# A nanobody against the ALG13 subunit of Microbacterium

A phenylalanine near the N terminus was the landmark of this site, its ring set in a strand segment with an acidic residue on either side. It belonged to the target, UDP-N-acetylglucosamine transferase subunit ALG13 from an unclassified Microbacterium, possibly represented here by a single domain.

Target sequence: MPSVLDEFDAFASEAPEHALRVFVTLGTIRPYRFDALVEGVLSSGVATDSTVWQLGVTSRAGLPGKVFEQMSSAAFDEAVAEADVVVTHAGVGSILALLNAGKFPIVVARRRARGEHVDDHQLQAAALIERTGVGVVAEPHEVTPGLVEHAARMRVLAR

Starting nanobody: QVQLQESGGGLVQAGGSLRLSCAVSGSLSGIVSMGWYRQAPGKQREFVASISRGGRTKYRDSVKGRFTISRDNAKNTVYLQMNSLKPEDTAVYYCNARKLSGGSLAGLDDYWGQGTQVTVSS

This is the structural model for those sequences.
């Protein structure tokens, strides 16, 4: 069966003329934290004062930028529109919203082994991203400045 | 693992046309985008055009309406038709393939050809 992701197509675009703005979104799944992704983004040095974080139940002191537990639909859409790159958990709804907004997402699946979800079901969405090529799948420590730079030079369009 | 070979460059008068070709070989699975970039002396390499797996195209604003990117899947060849050429289009043109990394580190890899010179005289 064709997946809903088959309706999208990715292509290279011009690099932004400004410093890259990153939106990190973990979803709102309770009670599961996604600390590994927050730490991965921090340790790689990609986060700046312009970074927006939507963290759900995950908390971390001292994050640069703006931090939200939850966002209204309007605030979420604005964060997506303003971002050059979105780093997202592998929630299907989040991924679809990003693709519809023309973003080439960096997708990081929550893992049972890290206590990030009840099971590894997000790996299914991650596998679809890899197969369709409408985003890139990464582990938390793989969200590097180089990957962010490459993702910023990609766009997505619906067919 | 991807090899790109450009051809079709040359000298042309302003207002003229050229067609660039890029033959693509090697491991093609995982390529998400093919495209053309250009670099004039003393300037940074700049985006010109791209084409997706599904045939959708994107152009730099200064070439939109004059340049057309296309692909012949049977020949594994990407083209750039350049019409209404201007002296400002003078550059070395590079074919690009952007491919999802297949190794242990997630990423996107760029593959480049060696380039073909386009010179537009007034």
């Amino acid at each position: 069966m064709p997946s809903v992701l088959d309706e999208f197509d990715a292509f290279a675009s011009e690099a932004p003329e400004h410093a890259l703005r990153v939106f990190v979104t973990l979803g709102t799944i309770r009670p599961y934290r996604f600390d590994a992704l927050v730490e991965g983004v921090l340790s790689s040095g990609v986060a700046t004062d312009s970074t927006v974080w939507q963290l759900g139940v995950t908390s971390r002191a001292g994050l640069p930028g703006k931090v939200f537990e939850q966002m209204s639909s309007a605030a979420f859409d604005e964060a997506v529109a303003e971002a050059d790159v979105v780093v997202t958990h592998a929630g299907v709804g989040s991924i679809l919203a990003l693709l519809n907004a023309g973003k080439f997402p960096i997708v990081v699946a929550r893992r049972r082994a890290r206590g990030e979800h009840v099971d590894d079901h997000q790996l299914q969405a991650a596998a679809l991203i890899e197969r369709t090529g409408v985003g890139v799948v990464a582990e938390p420590h793989e969200v590097t400045p180089g990957l962010v730079e490459h993702a910023a030079r990609m766009r997505v369009l619906a067919r | 693992q991807v090899q790109l070979q450009e051809s079709g460059g040359g000298l042309v008068q302003a207002g003229g046309s050229l067609r660039l070709s890029c033959a693509v070989s090697g491991s093609l699975s995982g390529i998400v985008s093919m495209g053309w970039y250009r670099q004039a002396p003393g300037k940074q390499r700049e985006f010109v055009a791209s084409i997706s797996r599904g045939g959708r195209t994107k152009y730099r604003d200064s070439v939109k309406g004059r340049f057309t990117i296309s692909r012949d899947n049977a020949k594994n060849t990407v083209y750039l038709q350049m019409n209404s050429l201007k002296p400002e289009d003078t550059a070395v043109y590079y074919c690009n393939a952007r491919k999802l990394s297949g190794g242990s580190l997630a990423g996107l890899d760029d593959y480049w050809g060696q380039g073909t010179q386009v010179t537009v005289s007034s």

Every structure here was modelled, and every verdict on binding was predicted from those models rather than measured. Residues are numbered sequentially along each chain, not by an antibody scheme.

In the starting model, binder S33 and K58 lay against that phenylalanine, target F11. Framework F47 covered target A12 through E14, and binder R60 formed a salt bridge with E14. CDR3 reached a second patch, around target V136, E142 and H150.

## The H150 helix and the edges of the site

The first mutant, V32H+L108N, was strongly disfavored by the calculation. V32 in CDR1 had rested on target G133, while L108 in CDR3 had packed against target F104 and H150 and hydrogen-bonded to H150 through its backbone. The mutant could not be placed reliably. Both swaps put polar groups where hydrocarbon had met the target, and either could have been responsible.

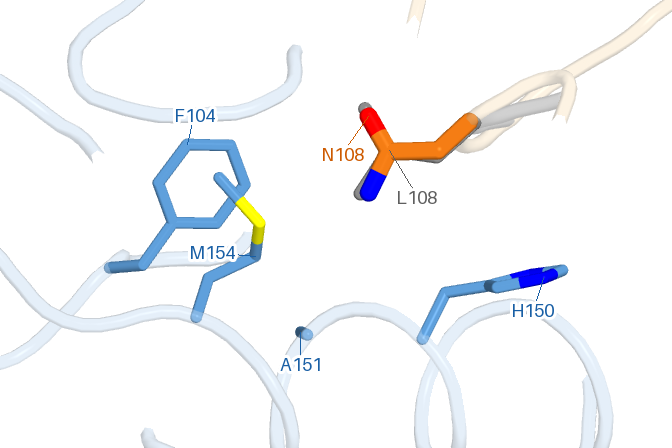
L108N overlaid on the earlier pose, with the old side chain gray, the new one orange, and target F104, H150, A151 and M154 blue. These views use one predicted model apiece and draw its polar contacts as dashes; a bond that most other predictions lack is treated as absent in the text.

The calculation favored G54W+R98V, which became the best design so far. In CDR2, G54 had offered target D9 a backbone hydrogen bond, whereas tryptophan lay against both D9 and target R159. In CDR3, R98 had touched target M154 and bonded to the backbone of target R153, but it also held its positive charge near that arginine. Valine only grazed those residues, and framework Y37 gained a hydrogen bond to R153. Added packing and relief of repulsion were both plausible contributors.

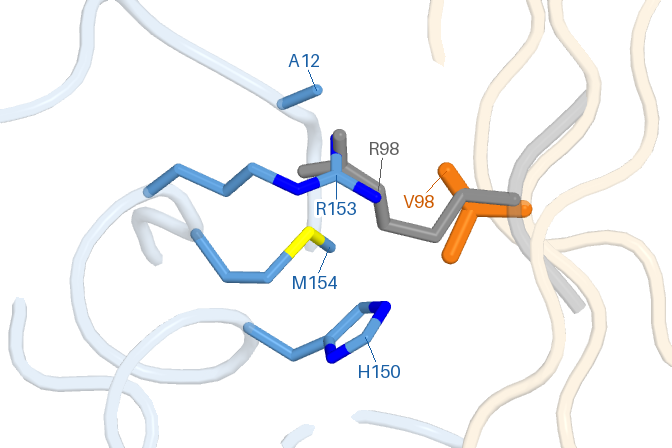
R98V beside target A12, H150, R153 and M154.

## The A12 backbone and the CDR3 loop

Built on that design, S50G+G103F was heavily disfavored. S50 in CDR2 had nestled against target A12 and hydrogen-bonded to its backbone, while glycine made no lasting contact. Binder K58 also lost its contact with target S13. At CDR3 position 103, phenylalanine merely brushed target E130, as glycine had. Losing the serine hydroxyl seemed the likelier cost, and contacts gained by binder L100 and L108 did not compensate.

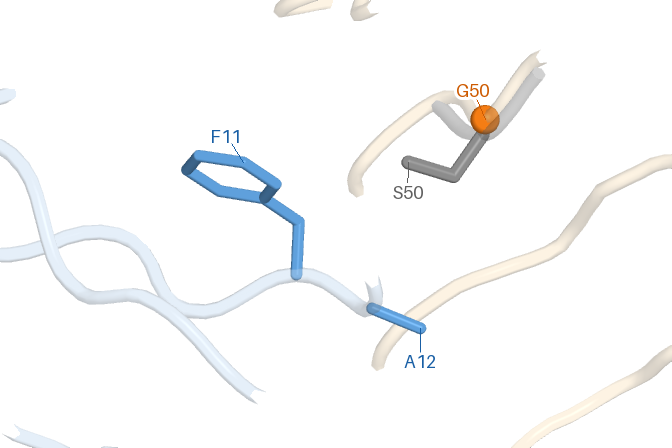
S50G next to target F11 and A12.

S50T+L100S was also disfavored by a wide margin, leaving no dependable pose. Threonine kept a hydroxyl, but its extra methyl may have crowded target A12. In CDR3, L100 had by now settled against target E130, and serine would have offered much less surface there.

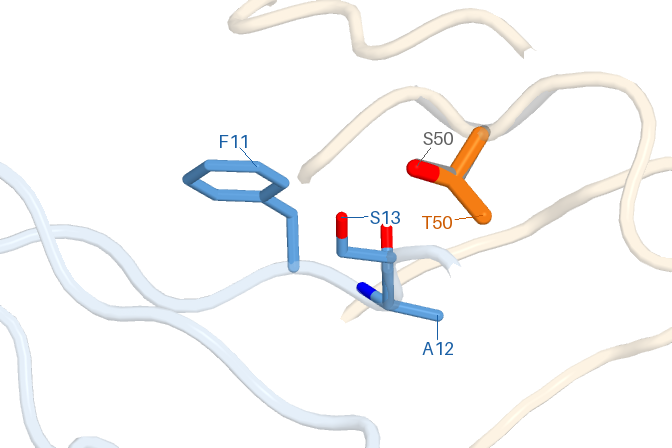
S50T superimposed on the earlier pose, with target F11, A12 and S13.

The neighbouring CDR3 swaps L105I+A106V were strongly disfavored by the calculation. L105 had made a main-chain hydrogen bond with target A138 and leaned on target E142, while A106 had skimmed target V136, V137, E142 and L147. No trustworthy complex emerged. Both new residues branch at the beta carbon, which might have hindered a loop running so close to the target strand.

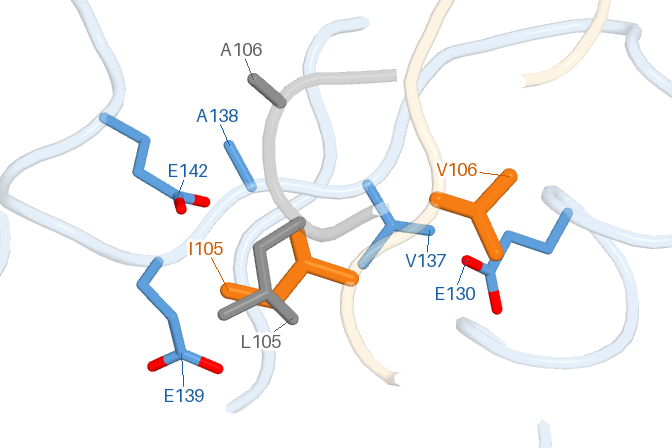
L105I+A106V laid onto the earlier pose, near target E130, V137, A138, E139 and E142.

The calculation sharply disfavored S33F+L105Y. S33 in CDR1 had sat against target F11 while hydrogen-bonding to the backbone of target A12. Phenylalanine replaced its hydroxyl with a large ring, and tyrosine added bulk where L105 had approached target A138. Crowding at either place was a reasonable guess, although the mutant's placement was too uncertain to confirm it.

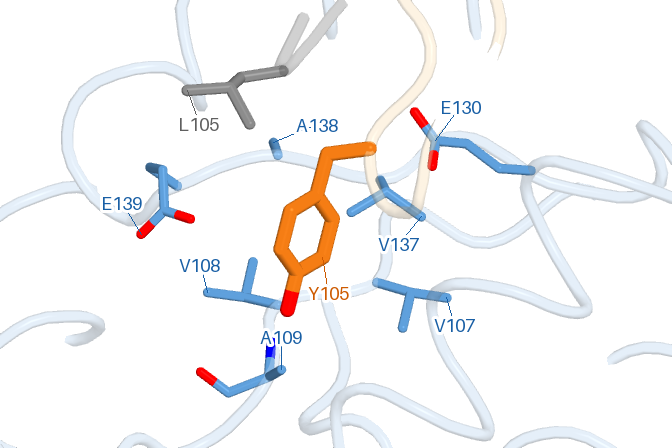
L105Y overlaid on the earlier pose, among target residues including V107, A109, E130, V137 and A138.

S33R+L100A, too, was heavily disfavored and gave no reliable pose. Arginine can donate hydrogen bonds, but it was probably too long for the space serine had occupied beside target F11 and A12. Alanine, meanwhile, removed most of the side chain that had reached target E130.

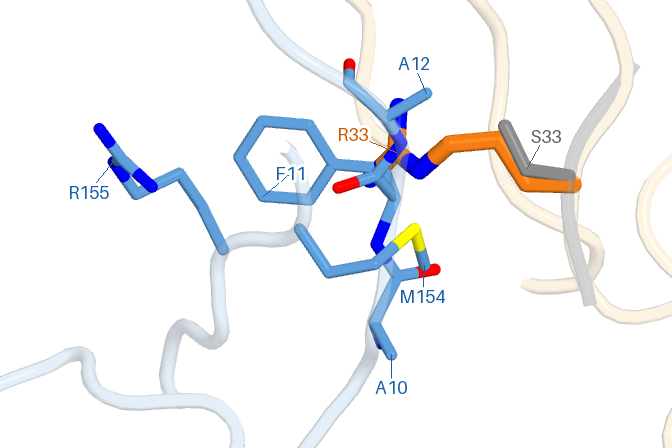
S33R set onto the earlier pose, with target A10, F11, A12, M154 and R155.

The conservative pair S104T+L108V was strongly disfavored. Binder S104 had only glanced off target E130 and V137, whereas L108 had packed against target F104 and H150. Valine may have been too short to reach those rings, but without a credible pose an effect of threonine on the loop remained possible. The best design so far still carried just G54W+R98V.

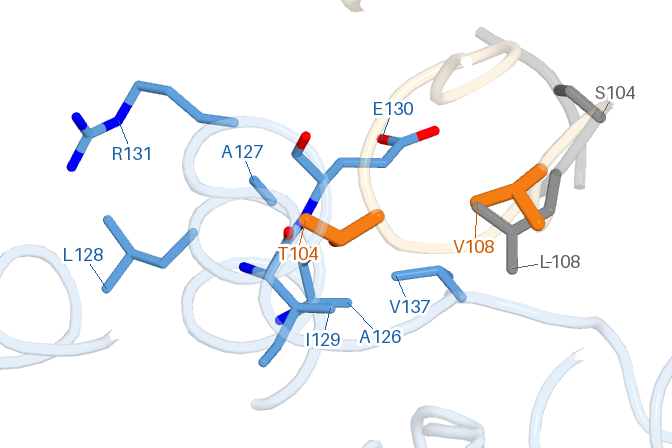
S104T+L108V laid onto the earlier pose, with target A126 through R131 and V137.

## From M154 to the V137 strand

V98F+D109E was favored by the calculation and carried forward. Where valine had scarcely reached target R153 and M154, phenylalanine packed against both, and against target A12 and H150 as well. Binder D109 had made no steady contact, and glutamate just grazed H150. Nearby, binder L108 regained its backbone hydrogen bond to H150, binder D110 packed against the same histidine, and binder L100 met target G133. The ring probably helped by filling space without arginine's charge, though the swaps were not tested separately.

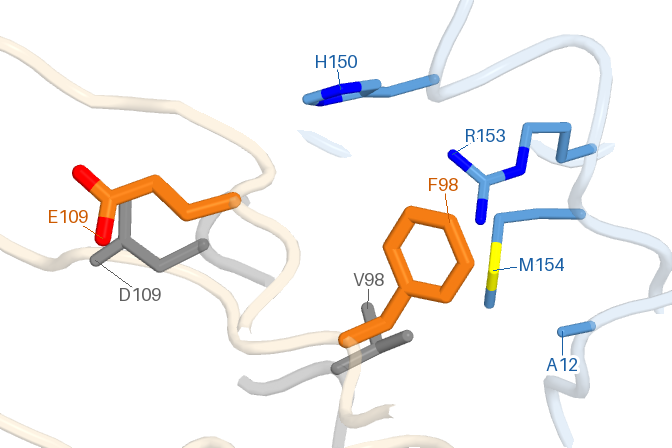
V98F+D109E with target A12, H150, R153 and M154.

Adding K58S+L105A was favored as well, and this mutant became the best design so far. In CDR2, serine kept lysine's contact with target F11 but gave up target S13. In CDR3, L105 had by this stage only a slight contact with target E142. Alanine packed against target A138, E142 and L147, and both it and binder G103 formed main-chain hydrogen bonds with target V137.

The smaller side chain may have let the loop lie closer along the strand, although K58S could have shared the credit. The interface also adjusted elsewhere: binder V32 met target A10, F98 let go of target A12 and R153, and L100 left target G133.

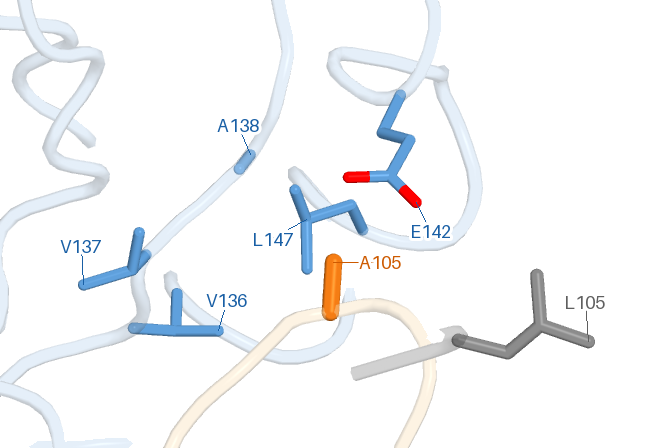
L105A with the old binder laid onto the new pose, beside target V136, V137, A138, E142 and L147.

## Between E130 and H150

Against that design, S104R+L108F was disfavored by the calculation. Serine had only skimmed the target, whereas arginine packed against target E130 and formed a salt bridge with it. Phenylalanine kept leucine's contact with target H150 and added target L147, while binder D110 lost its packing on H150. These mostly attractive new contacts did not explain the result.

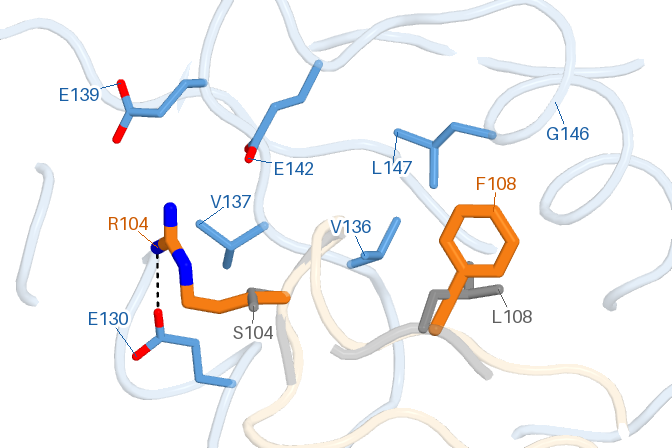
S104R+L108F near target E130, V136, V137, E142 and L147.

The calculation strongly disfavored A106L+L108P. The binder shifted on the target, so that position 106 grazed target E130 instead of E142, and position 108 moved from target H150 to V136. Binder G103 and A105 lost their main-chain bonds to target V137, and A105 came away from target A138. Leucine's bulk or proline's constrained backbone could have pulled the loop out of register.

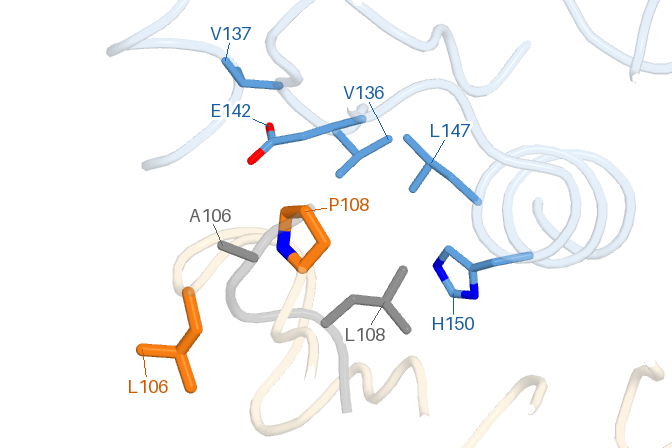
A106L+L108P with target V136, V137, E142, L147 and H150.

G103K+L108S was disfavored by a large margin, and its binding mode could not be modelled with confidence. G103 had bonded to target V137 through its main chain, perhaps in a conformation easier for glycine than for lysine. Serine at 108 also removed the hydrophobic surface that had rested on target H150.

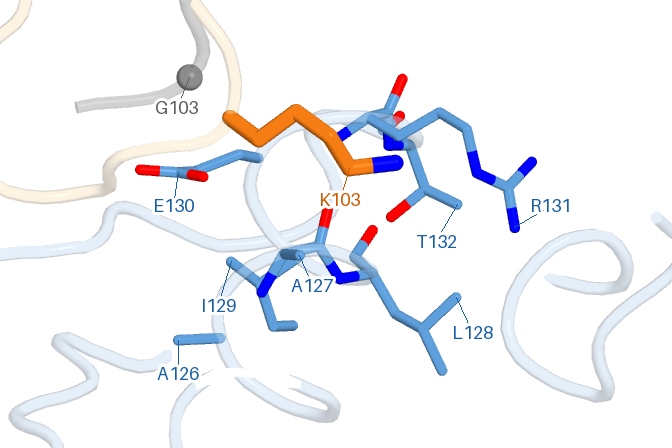
G103K superimposed on the earlier pose, alongside target A126 through T132.

## Around D9, T132 and R153

In CDR2, S52K+R53W was heavily disfavored. S52 had hydrogen-bonded to target D9 and touched target F11, while R53 had bonded to the backbone of target T132. No reliable pose was found. Lysine complemented the aspartate's charge but may have been too long for the spot, and tryptophan probably could not reproduce arginine's flexible reach.

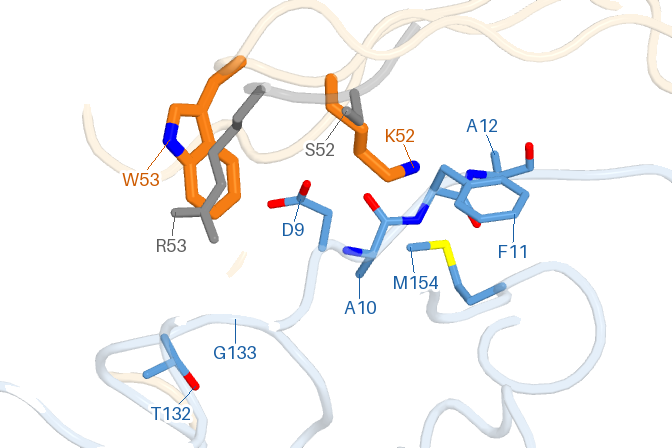
S52K+R53W beside target D9 through A12, T132, G133 and M154.

F98R+L108P, which restored the original arginine at 98, was strongly disfavored by the calculation. Locally the partners stayed the same, with position 98 on target H150 and M154 and position 108 on H150. The losses lay elsewhere: binder V32 left target A10, binder S33 stopped packing against target F11, and Y37 lost its hydrogen bond to target R153. Renewed repulsion near R153 was one possible cause, and distortion of the loop by proline another.

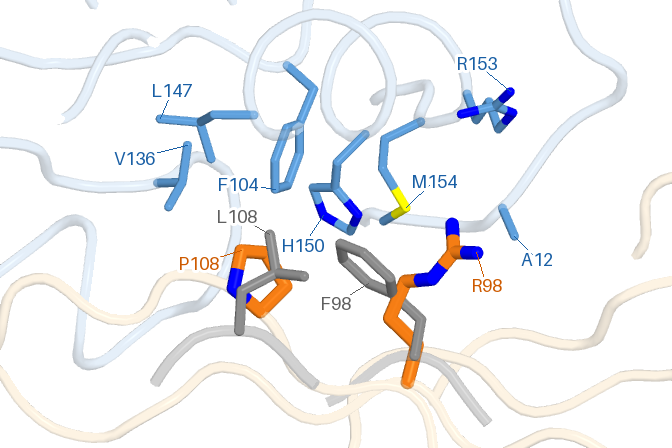
F98R+L108P among target A12, F104, V136, L147, H150, R153 and M154.

## The whole interface

The best design overall carried G54W+K58S+R98F+L105A+D109E. The calculation strongly favored it over the starting nanobody, and its interface was predicted with confidence.

Final sequence: QVQLQESGGGLVQAGGSLRLSCAVSGSLSGIVSMGWYRQAPGKQREFVASISRWGRTSYRDSVKGRFTISRDNAKNTVYLQMNSLKPEDTAVYYCNAFKLSGGSAAGLEDYWGQGTQVTVSS

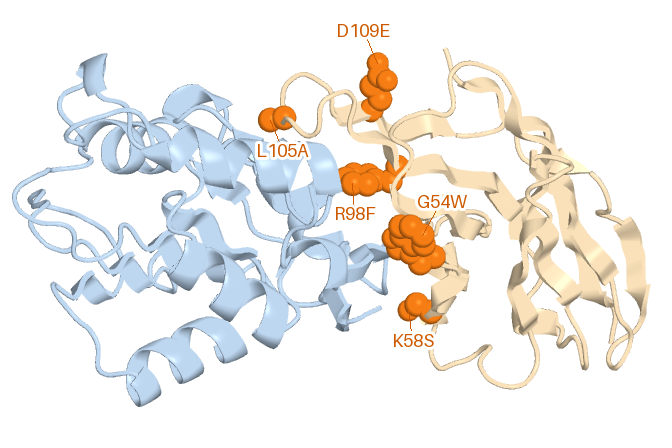
The final complex, with the target pale blue, the binder pale orange and the side chains that differ from the start shown as orange spheres.

Along the target's N-terminal segment, the predictions favored small polar side chains. Binder serines 33 and 50 bonded to the backbone of target A12, serine 52 bonded to target D9, and serine 58 rested on target F11. Larger binder residues surrounded them, with F47 over target A12 through E14, W54 on target D9 and R159, R60 paired with E14, and R53 and R56 reaching the backbones of target T132 and A158.

In CDR3, the predictions favored an uncharged aromatic at 98 against target H150 and M154, with leucines at 100 and 108 on target V136 and H150. Glycine at 103 and alanine at 105 suited main-chain pairing with target V137. Target R153 was met by a hydrogen bond from binder Y37 and a salt bridge from binder D110.

The calculation argued against added bulk at binder positions 33, 52 and 103 through 106, against positive charge at 98, and against replacing S50, L100 or L108. Because the swaps always came in pairs, these preferences for single positions remained inferences. Taken together, they suggested that predicted binding benefited from small residues where the binder approached the target's backbone and from aromatic rings where there was room to fill.